The target is the ribosomal silencing factor RsfS from a Bacillota bacterium, possibly a single domain of the protein. The site studied here combines a strand surface with neighboring helices and loops, and the binder is an antibody Fv with a heavy chain (HC) and a light chain (LC). All structures and outcomes below are predicted by computation, and none has been measured.

Target: MHRFRRRWIRPASISSSSWEGIIAASERGESTLTPTEIATHAARIALDKRASDVQILDLQGLTIMTDYFVIASGDNVQLVRAVCNGISEYLEERGVYYRRLEGWDEARWVLMDYGDVIVHVFQDDARKYYDLERLWGDAPRLRPVGEGETLRLVGVDE

Starting design: VH: QVQLVQSGAEVKKPGSSVKVSCKASGGTSRPLSISWVRQAPGQGLEWMGGIISSEGTINYAQKFQGRVTITADESTSTAYMELSSLRSEDTAVYYCARLIGRDYIIEFWGQGTLVTVSS VL: DIVMTQSPDSLAVSLGERATINCKSSQSLEDEFGFFQKLAWYQQKPGQPPKLLIYWAFLRVSGVPDRFSGSGSGTDFTLTISSLQAEDVAVYYCQQAPNDLATFGQGTKVEIK

Modelled complex:
């Protein structure tokens, strides 16, 4: 179910020094994907998985909580989970793992905590209720453009 | 980064009032959202009230209702807390604290202002 | 009014051992969806202002060590320090923030045994 959380727990068969090497390699993977790149890829994948109302909130300089929120909607449990799985699988292949995942079972709001990026995938009723966009109404809104090597973030409005 | 700088320590007599200032700096355009929290010597944290100045919203803890006045001046990025009818049990460190967005969860704290009430 | 009650009032733990601090609210902090709780944990060292460690019951602030974790829901919340370090000696406070009001727990003093 939540395979990423199990990768952060050291297996008993792996020595402490070997585990530190595995963590260091993961950190090198995280250093090659910046918070901006993580947010950009998460949003792109959400769009590719048919999520709606995909937004990125740029929280840099506004709070100590994190650098970015990625927010997307899915119509049902299956779509919400598919979006989350698509994001986590893509990032895992590049050495990036969430520290914590919450809300998976009901999937009305799934939260994936990547540290400097927090991914939120909602069903519509939960999204309207929590209204994270209003909570951070002062944050610049961004969207992904391009694909592959041209993938980048741009402002949503003027 | 946001910084909160408070006015200096004060010594007051019972029955008087104190007004503590809290200036926010660090280059955010966000309206002030500030809580005031006090801590008597050897005691815990006690929320007094807070202001979300963009909405004109002010909330006070019931214990301080009628004695505390919280205001903000957006043009100077400064919030104020005035506590009247001081008693010796009001001796405490008074903190201003910047809220996360519009939540009353605190992300930044001022350095604290000691107010001593003694005869 | 919501009352936040921490337990224990003080705690002595050997270096490297687990420290567990409980916080109980007099009313449920769950919202309509029963999902994320507006509860925070703060660390205060002597002579310093408090510092935010955990928000929304479980989200660790950037730069806070991995040994700190938050959990719980409804009325019962826990701060866990998985392996106590010398620099973790402090008083810890929980704080609720629903409905535009705030209340702190009375604090839990953590010391080295």
């Amino acid at each position: 179910m939540h395979r990423f959380r199990r990768r952060w727990i050291r297996p008993a068969s792996i020595s402490s020094s070997s585990w530190e090497g595995i963590i260091a390699a993961s950190e090198r993977g995280e250093s090659t994907l910046t918070p901006t790149e993580i947010a950009t890829h998460a949003a792109r994948i959400a769009l590719d998985k048919r999520a709606s109302d995909v937004q990125i909130l740029d929280l840099q300089g506004l709070t100590i909580m994190t650098d970015y929120f990625v927010i997307a909607s899915g119509d049902n449990v299956q779509l919400v989970r598919a979006v989350c799985n698509g994001i986590s699988e893509y990032l895992e292949e590049r050495g990036v793992y969430y520290r914590r995942l919450e809300g998976w079972d009901e999937a009305r709001w799934v939260l994936m905590d990547y540290g400097d990026v927090i991914v939120h995938v909602f069903q519509d009723d939960a999204r309207k209720y929590y209204d994270l966009e209003r909570l951070w109404g002062d944050a610049p809104r961004l969207r992904p453009v391009g694909e592959g090597e041209t993938l980048r973030l741009v402002g949503v409005d003027e | 980064q946001v910084q909160l700088v408070q006015s200096g320590a004060e010594v007051k007599k019972p029955g008087s009032s104190v007004k503590v200032s809290c200036k926010a700096s660090g280059g955010t355009s966000r309206p002030l959202s500030i809580s005031w929290v006090r801590q008597a010597p050897g005691q815990g944290l006690e929320w007094m009230g807070g202001i979300i100045s963009s909405e004109g919203t002010i909330n006070y803890a019931q214990k301080f209702q009628g004695r505390v006045t919280i205001t903000a001046d957006e043009s100077t990025s400064t919030a104020y807390m005035e506590l009247s009818s001081l008693r010796s049990e009001d001796t405490a460190v008074y903190y201003c604290a910047r809220l996360i967005g519009r939540d009353y969860i605190i992300e930044f704290w001022g350095q604290g202002t000691l107010v001593t009430v003694s005869s | 009014d919501i009352v936040m009650t921490q337990s224990p009032d003080s705690l002595a733990v050997s270096l490297g051992e687990r420290a567990t601090i409980n916080c109980k609210s007099s009313q449920s902090l769950e919202d309509e969806f029963g999902f994320f709780q507006k509860l925070a944990w703060y660390q205060q060292k002597p002579g310093q202002p408090p510092k935010l460690l955990i928000y929304w019951a479980f989200l660790r602030v950037s730069g806070v060590p991995d040994r700190f974790s938050g959990s719980g829901s409804g009325t019962d919340f826990t701060l866990t320090i998985s392996s106590l370090q010398a620099e973790d000696v402090a008083v810890y406070y929980c704080q609720q923030a629903p409905n535009d009001l705030a209340t702190f727990g009375q604090g839990t003093k953590v010391e080295i045994k």

Numbering runs sequentially along each chain, and residues without an HC or LC prefix belong to the target. Each variant is made from, and compared with, the working design, meaning the best so far.

What follows from HC I100→A / LC F58→Y? The calculation is indifferent, so the starting design stays. Alanine in CDR-H3 still touches M65 and W136, as isoleucine does. In CDR-L2, tyrosine keeps phenylalanine's contacts with R100 and E102 but loses L111. Both positions seem to allow some latitude, although opposing effects could cancel.

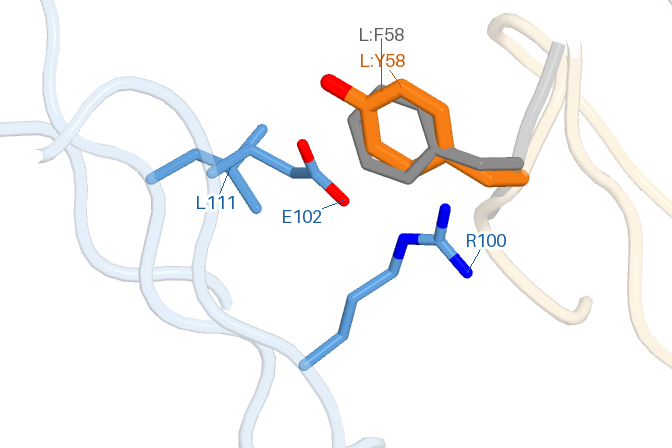
LC F58→Y beside target R100, E102 and L111, with the old side chain gray, the new one orange and target residues blue, as in all close-ups. Only one of the repeated predictions is pictured each time, with dashes for its possible hydrogen bonds; the text goes by what most predictions agree on, which may be fewer bonds.

How does LC F35→E / LC F58→V fare? It is disfavored by the calculation. The CDR-L1 phenylalanine lies against E102, G103 and W109; glutamate keeps only W109 and brings its negative charge near E106. LC V58 gains a backbone hydrogen bond to R100 but gives up L111. Charge repulsion and reduced aromatic packing are both plausible costs.

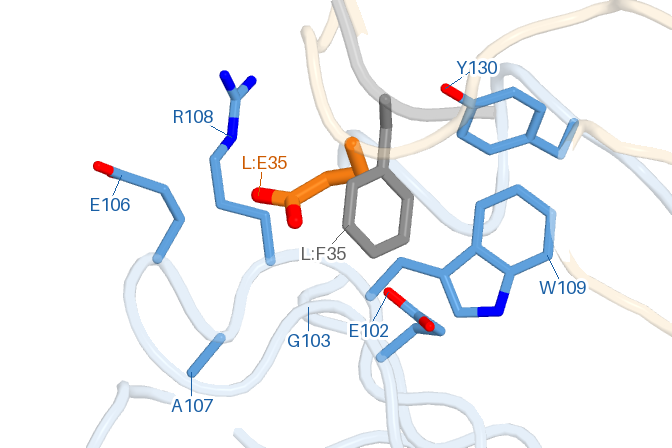
LC F35→E with target E102, G103, E106 and W109.

What about HC S29→F / LC E32→P? The calculation favors this variant, which becomes the working design. In CDR-H1, serine has no stable contact and phenylalanine only grazes L62, but nearby HC T28 gains packing and a backbone hydrogen bond with G61. LC P32 rests on Y129, as the glutamate does. Proline restricts the backbone and may steady CDR-L1, so the gain could come from the shape of either loop.

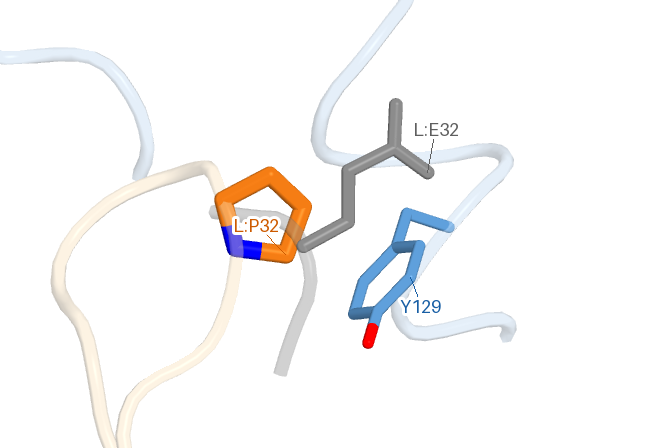
LC E32→P next to target Y129.

Where does HC S54→A / LC F36→M lead? This pair is favored too, and both replacements join the working design. HC position 54, in CDR-H2, only brushes D138 with either side chain. LC F36 has by now no steady contact, whereas methionine packs against W109 and Y130. A flexible, sulfur-containing chain suits aromatic neighbors and is the likelier contributor, though it is not tested alone.

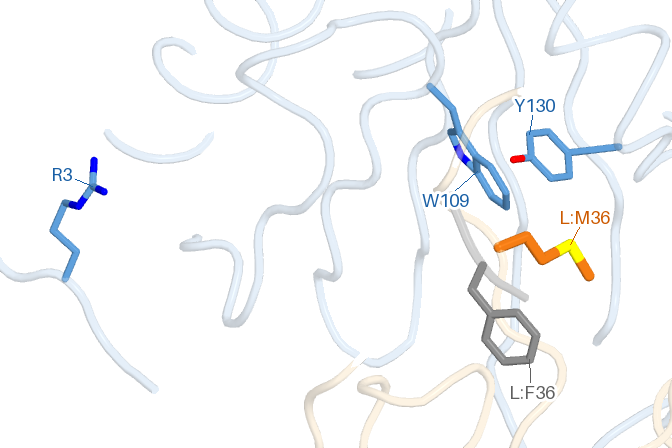
LC F36→M with target W109 and Y130.

What is the effect of HC R98→D / LC S62→E? The variant is disfavored. Aspartate at the base of CDR-H3 loses arginine's faint contacts with L62, T63 and I64. In CDR-L2, serine merely skims D116, while glutamate forms a salt bridge with R99 but also sits near the like-charged D116. Repulsion may offset that bridge, and HC R30 meanwhile loses its hold on L62 and W136.

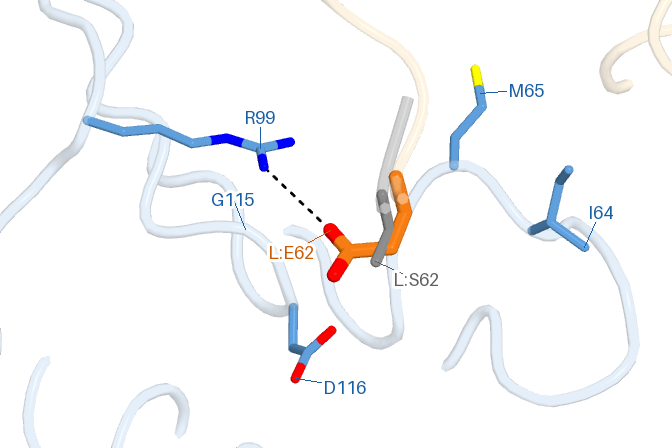
LC S62→E with target R99 and D116.

How is HC P31→R / LC M36→L received? The calculation strongly disfavors it. The CDR-H1 proline packs on D138, which arginine hardly reaches despite its complementary charge. Leucine retains methionine's contacts with W109 and Y130 and adds a backbone hydrogen bond to Y130. These contacts do little to explain so large a drop; losing proline's rigidity is one possibility.

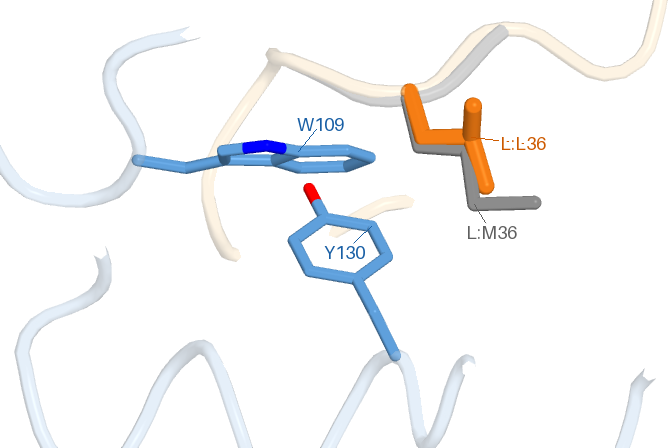
LC M36→L with target W109 and Y130.

What comes of HC E107→G / LC Y55→F? This variant is heavily disfavored. The CDR-H3 glutamate packs on T63 and I64 and hydrogen-bonds to both T63 and the I64 backbone, all of which glycine forfeits. Framework position LC 55 keeps its M65 contact without the hydroxyl. Loss of the glutamate's grip on the target loop is the more evident explanation.

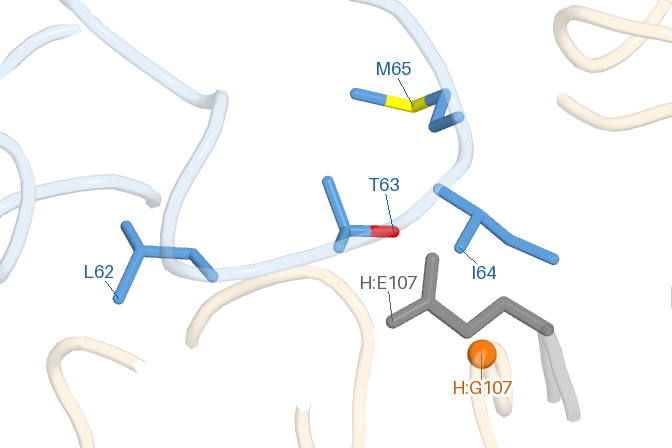
HC E107→G beside target L62, T63, I64 and M65.

What happens with HC R30→W / HC G101→W? The calculation comes out strongly against it, and the binder shifts on the target. The CDR-H1 arginine bonds to the L62 backbone and packs on L62 and W136; tryptophan only grazes D138. In CDR-H3, glycine's light touch on L135 and W136 becomes packing on L135. HC T28 loses Q60 and G61, suggesting that the bulky rings cannot fit the original arrangement.

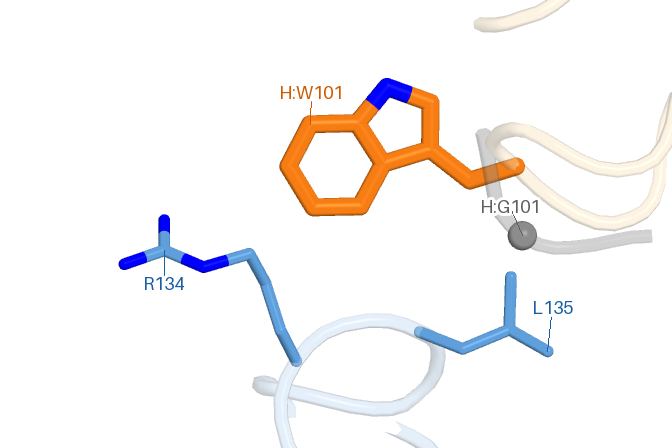
HC G101→W near target R134 and L135, with the old binder laid onto the new pose.

How does the calculation treat HC R102→N / HC E107→G? It disfavors the pair by a wide margin. In CDR-H3, arginine makes a salt bridge with D138, packs on G137 and bonds backbone to backbone with L135. Neutral asparagine instead bonds to the R134 backbone and packs on L135, while glycine barely reaches I64. HC R98 picks up a bridge to D138, which apparently cannot make up for two lost polar anchors.

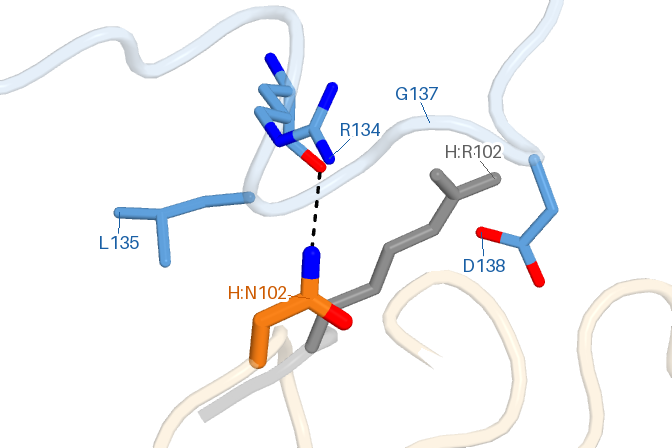
HC R102→N with target R134, L135, G137 and D138.

And HC D103→Y / HC E107→D? The result is disfavored. Tyrosine in CDR-H3 packs on L135, as the original aspartate does. HC D107 preserves the charge and the T63 hydrogen bond, but loses the packing and the bond to the I64 backbone. Since aspartate is one carbon shorter than glutamate, reach appears to matter as well as charge.

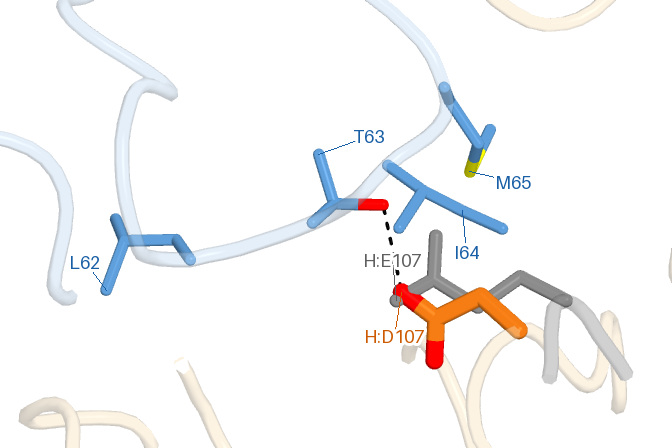
HC E107→D beside target T63 and I64.

What does HC E107→F / LC M36→L do? It is sharply disfavored by the calculation. Phenylalanine packs on T63, M65 and W136 but cannot supply glutamate's hydrogen bonds, and leucine keeps W109 while losing Y130. Hydrophobic contact seems a poor substitute at HC 107, although the leucine may share the responsibility.

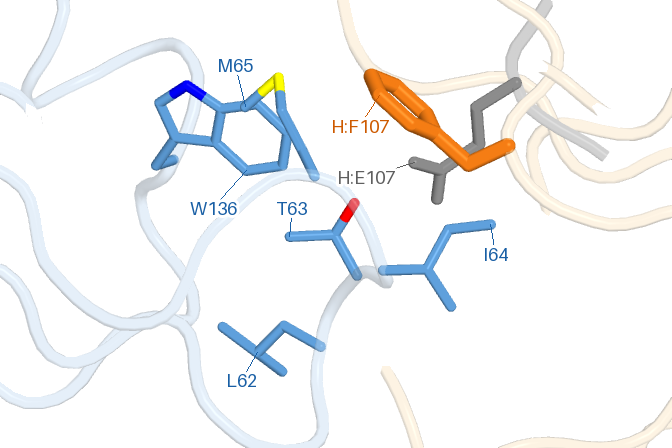
HC E107→F with target T63, I64, M65 and W136.

How does HC G101→V / LC F33→L compare? The calculation strongly disfavors this variant. The CDR-L1 phenylalanine spans R108, D125, A126, Y129 and Y130, whereas leucine reaches only Y129. Valine packs on L135, which glycine just brushes, but HC T28 and HC R30 lose hydrogen bonds to the target. As with tryptophan, a side chain at HC 101 may disturb the heavy chain's fit.

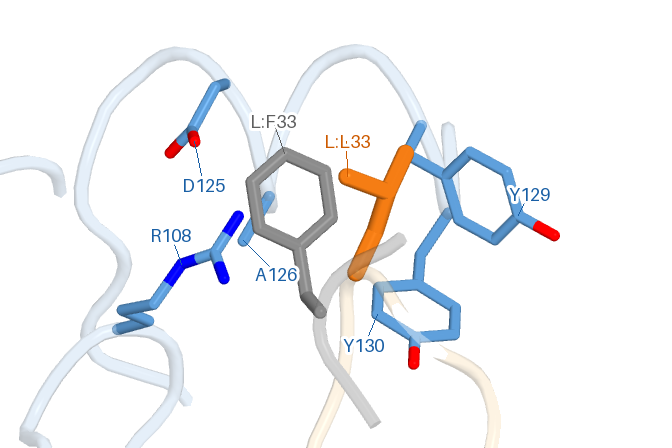
LC F33→L with target R108, D125, A126, Y129 and Y130.

What results from HC R98→L / LC F33→I? This pair is markedly disfavored. Leucine loses arginine's slight contacts with L62, T63 and I64. Isoleucine keeps R108, A126 and Y130 but misses D125 and Y129. Neither aliphatic replacement at LC 33 covers what the flat ring does, which suggests that shape counts alongside hydrophobicity.

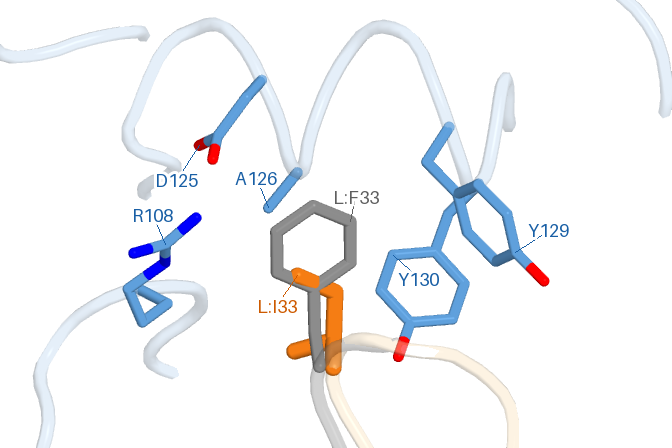
LC F33→I with target R108, D125, A126, Y129 and Y130.

Where does HC F29→L / LC Y55→H stand? It is disfavored by the calculation. Leucine skims L62 just as phenylalanine does, and histidine keeps tyrosine's contact with M65. HC P31 loses D138, but otherwise the contacts leave the decline unexplained.

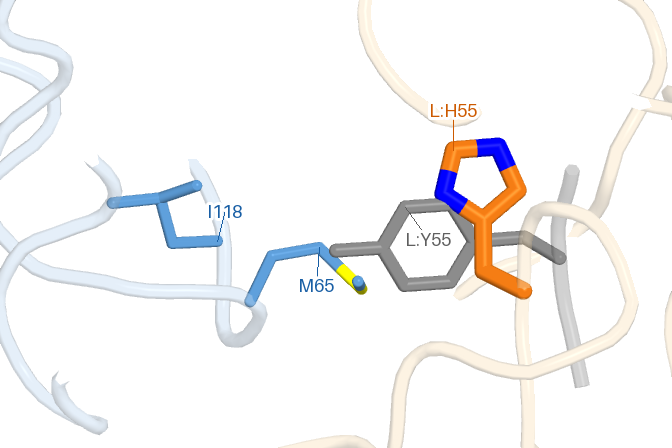
LC Y55→H near target M65 and I118.

The best design overall carries HC S29→F / HC S54→A / LC E32→P / LC F36→M. The calculation strongly favors it over the start, with moderate confidence in the predicted interface.

Final design: VH: QVQLVQSGAEVKKPGSSVKVSCKASGGTFRPLSISWVRQAPGQGLEWMGGIISAEGTINYAQKFQGRVTITADESTSTAYMELSSLRSEDTAVYYCARLIGRDYIIEFWGQGTLVTVSS VL: DIVMTQSPDSLAVSLGERATINCKSSQSLEDPFGFMQKLAWYQQKPGQPPKLLIYWAFLRVSGVPDRFSGSGSGTDFTLTISSLQAEDVAVYYCQQAPNDLATFGQGTKVEIK

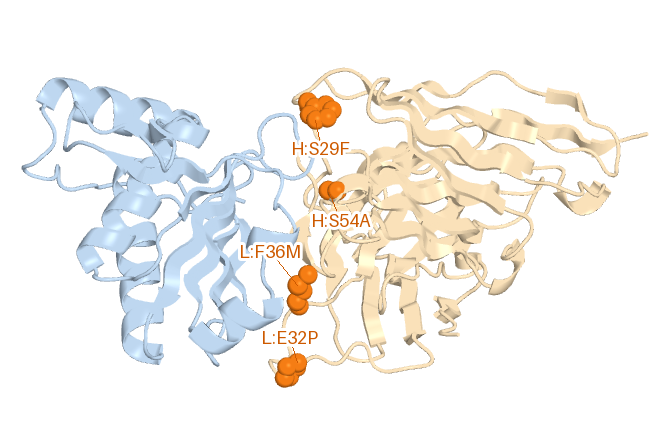
The final complex, with the target pale blue, the binder pale orange and side chains that differ from the start as orange spheres.

What, then, does this target want from a binder? Because replacements come in pairs, preferences at single positions remain inferences. Around W109, L111, Y129 and Y130, the predictions favor broad nonpolar packing: aromatic rings at LC 33, 35, 56 and 58, with proline at LC 32 and methionine at LC 36. Along the loop from Q60 to I64, they favor hydrogen bonds from HC T28, HC R30 and especially a glutamate at HC 107, with phenylalanine at HC 29 and proline at HC 31 perhaps shaping CDR-H1. LC Y55 covers M65, while HC E55 and HC R102 supply opposite charges for R134 and D138.

The predictions argue against shortening or removing the HC 107 carboxylate, enlarging HC G101, replacing HC R98, using leucine at LC 36, trading the LC 33 ring for an aliphatic chain, and placing acidic side chains near E106 or D116.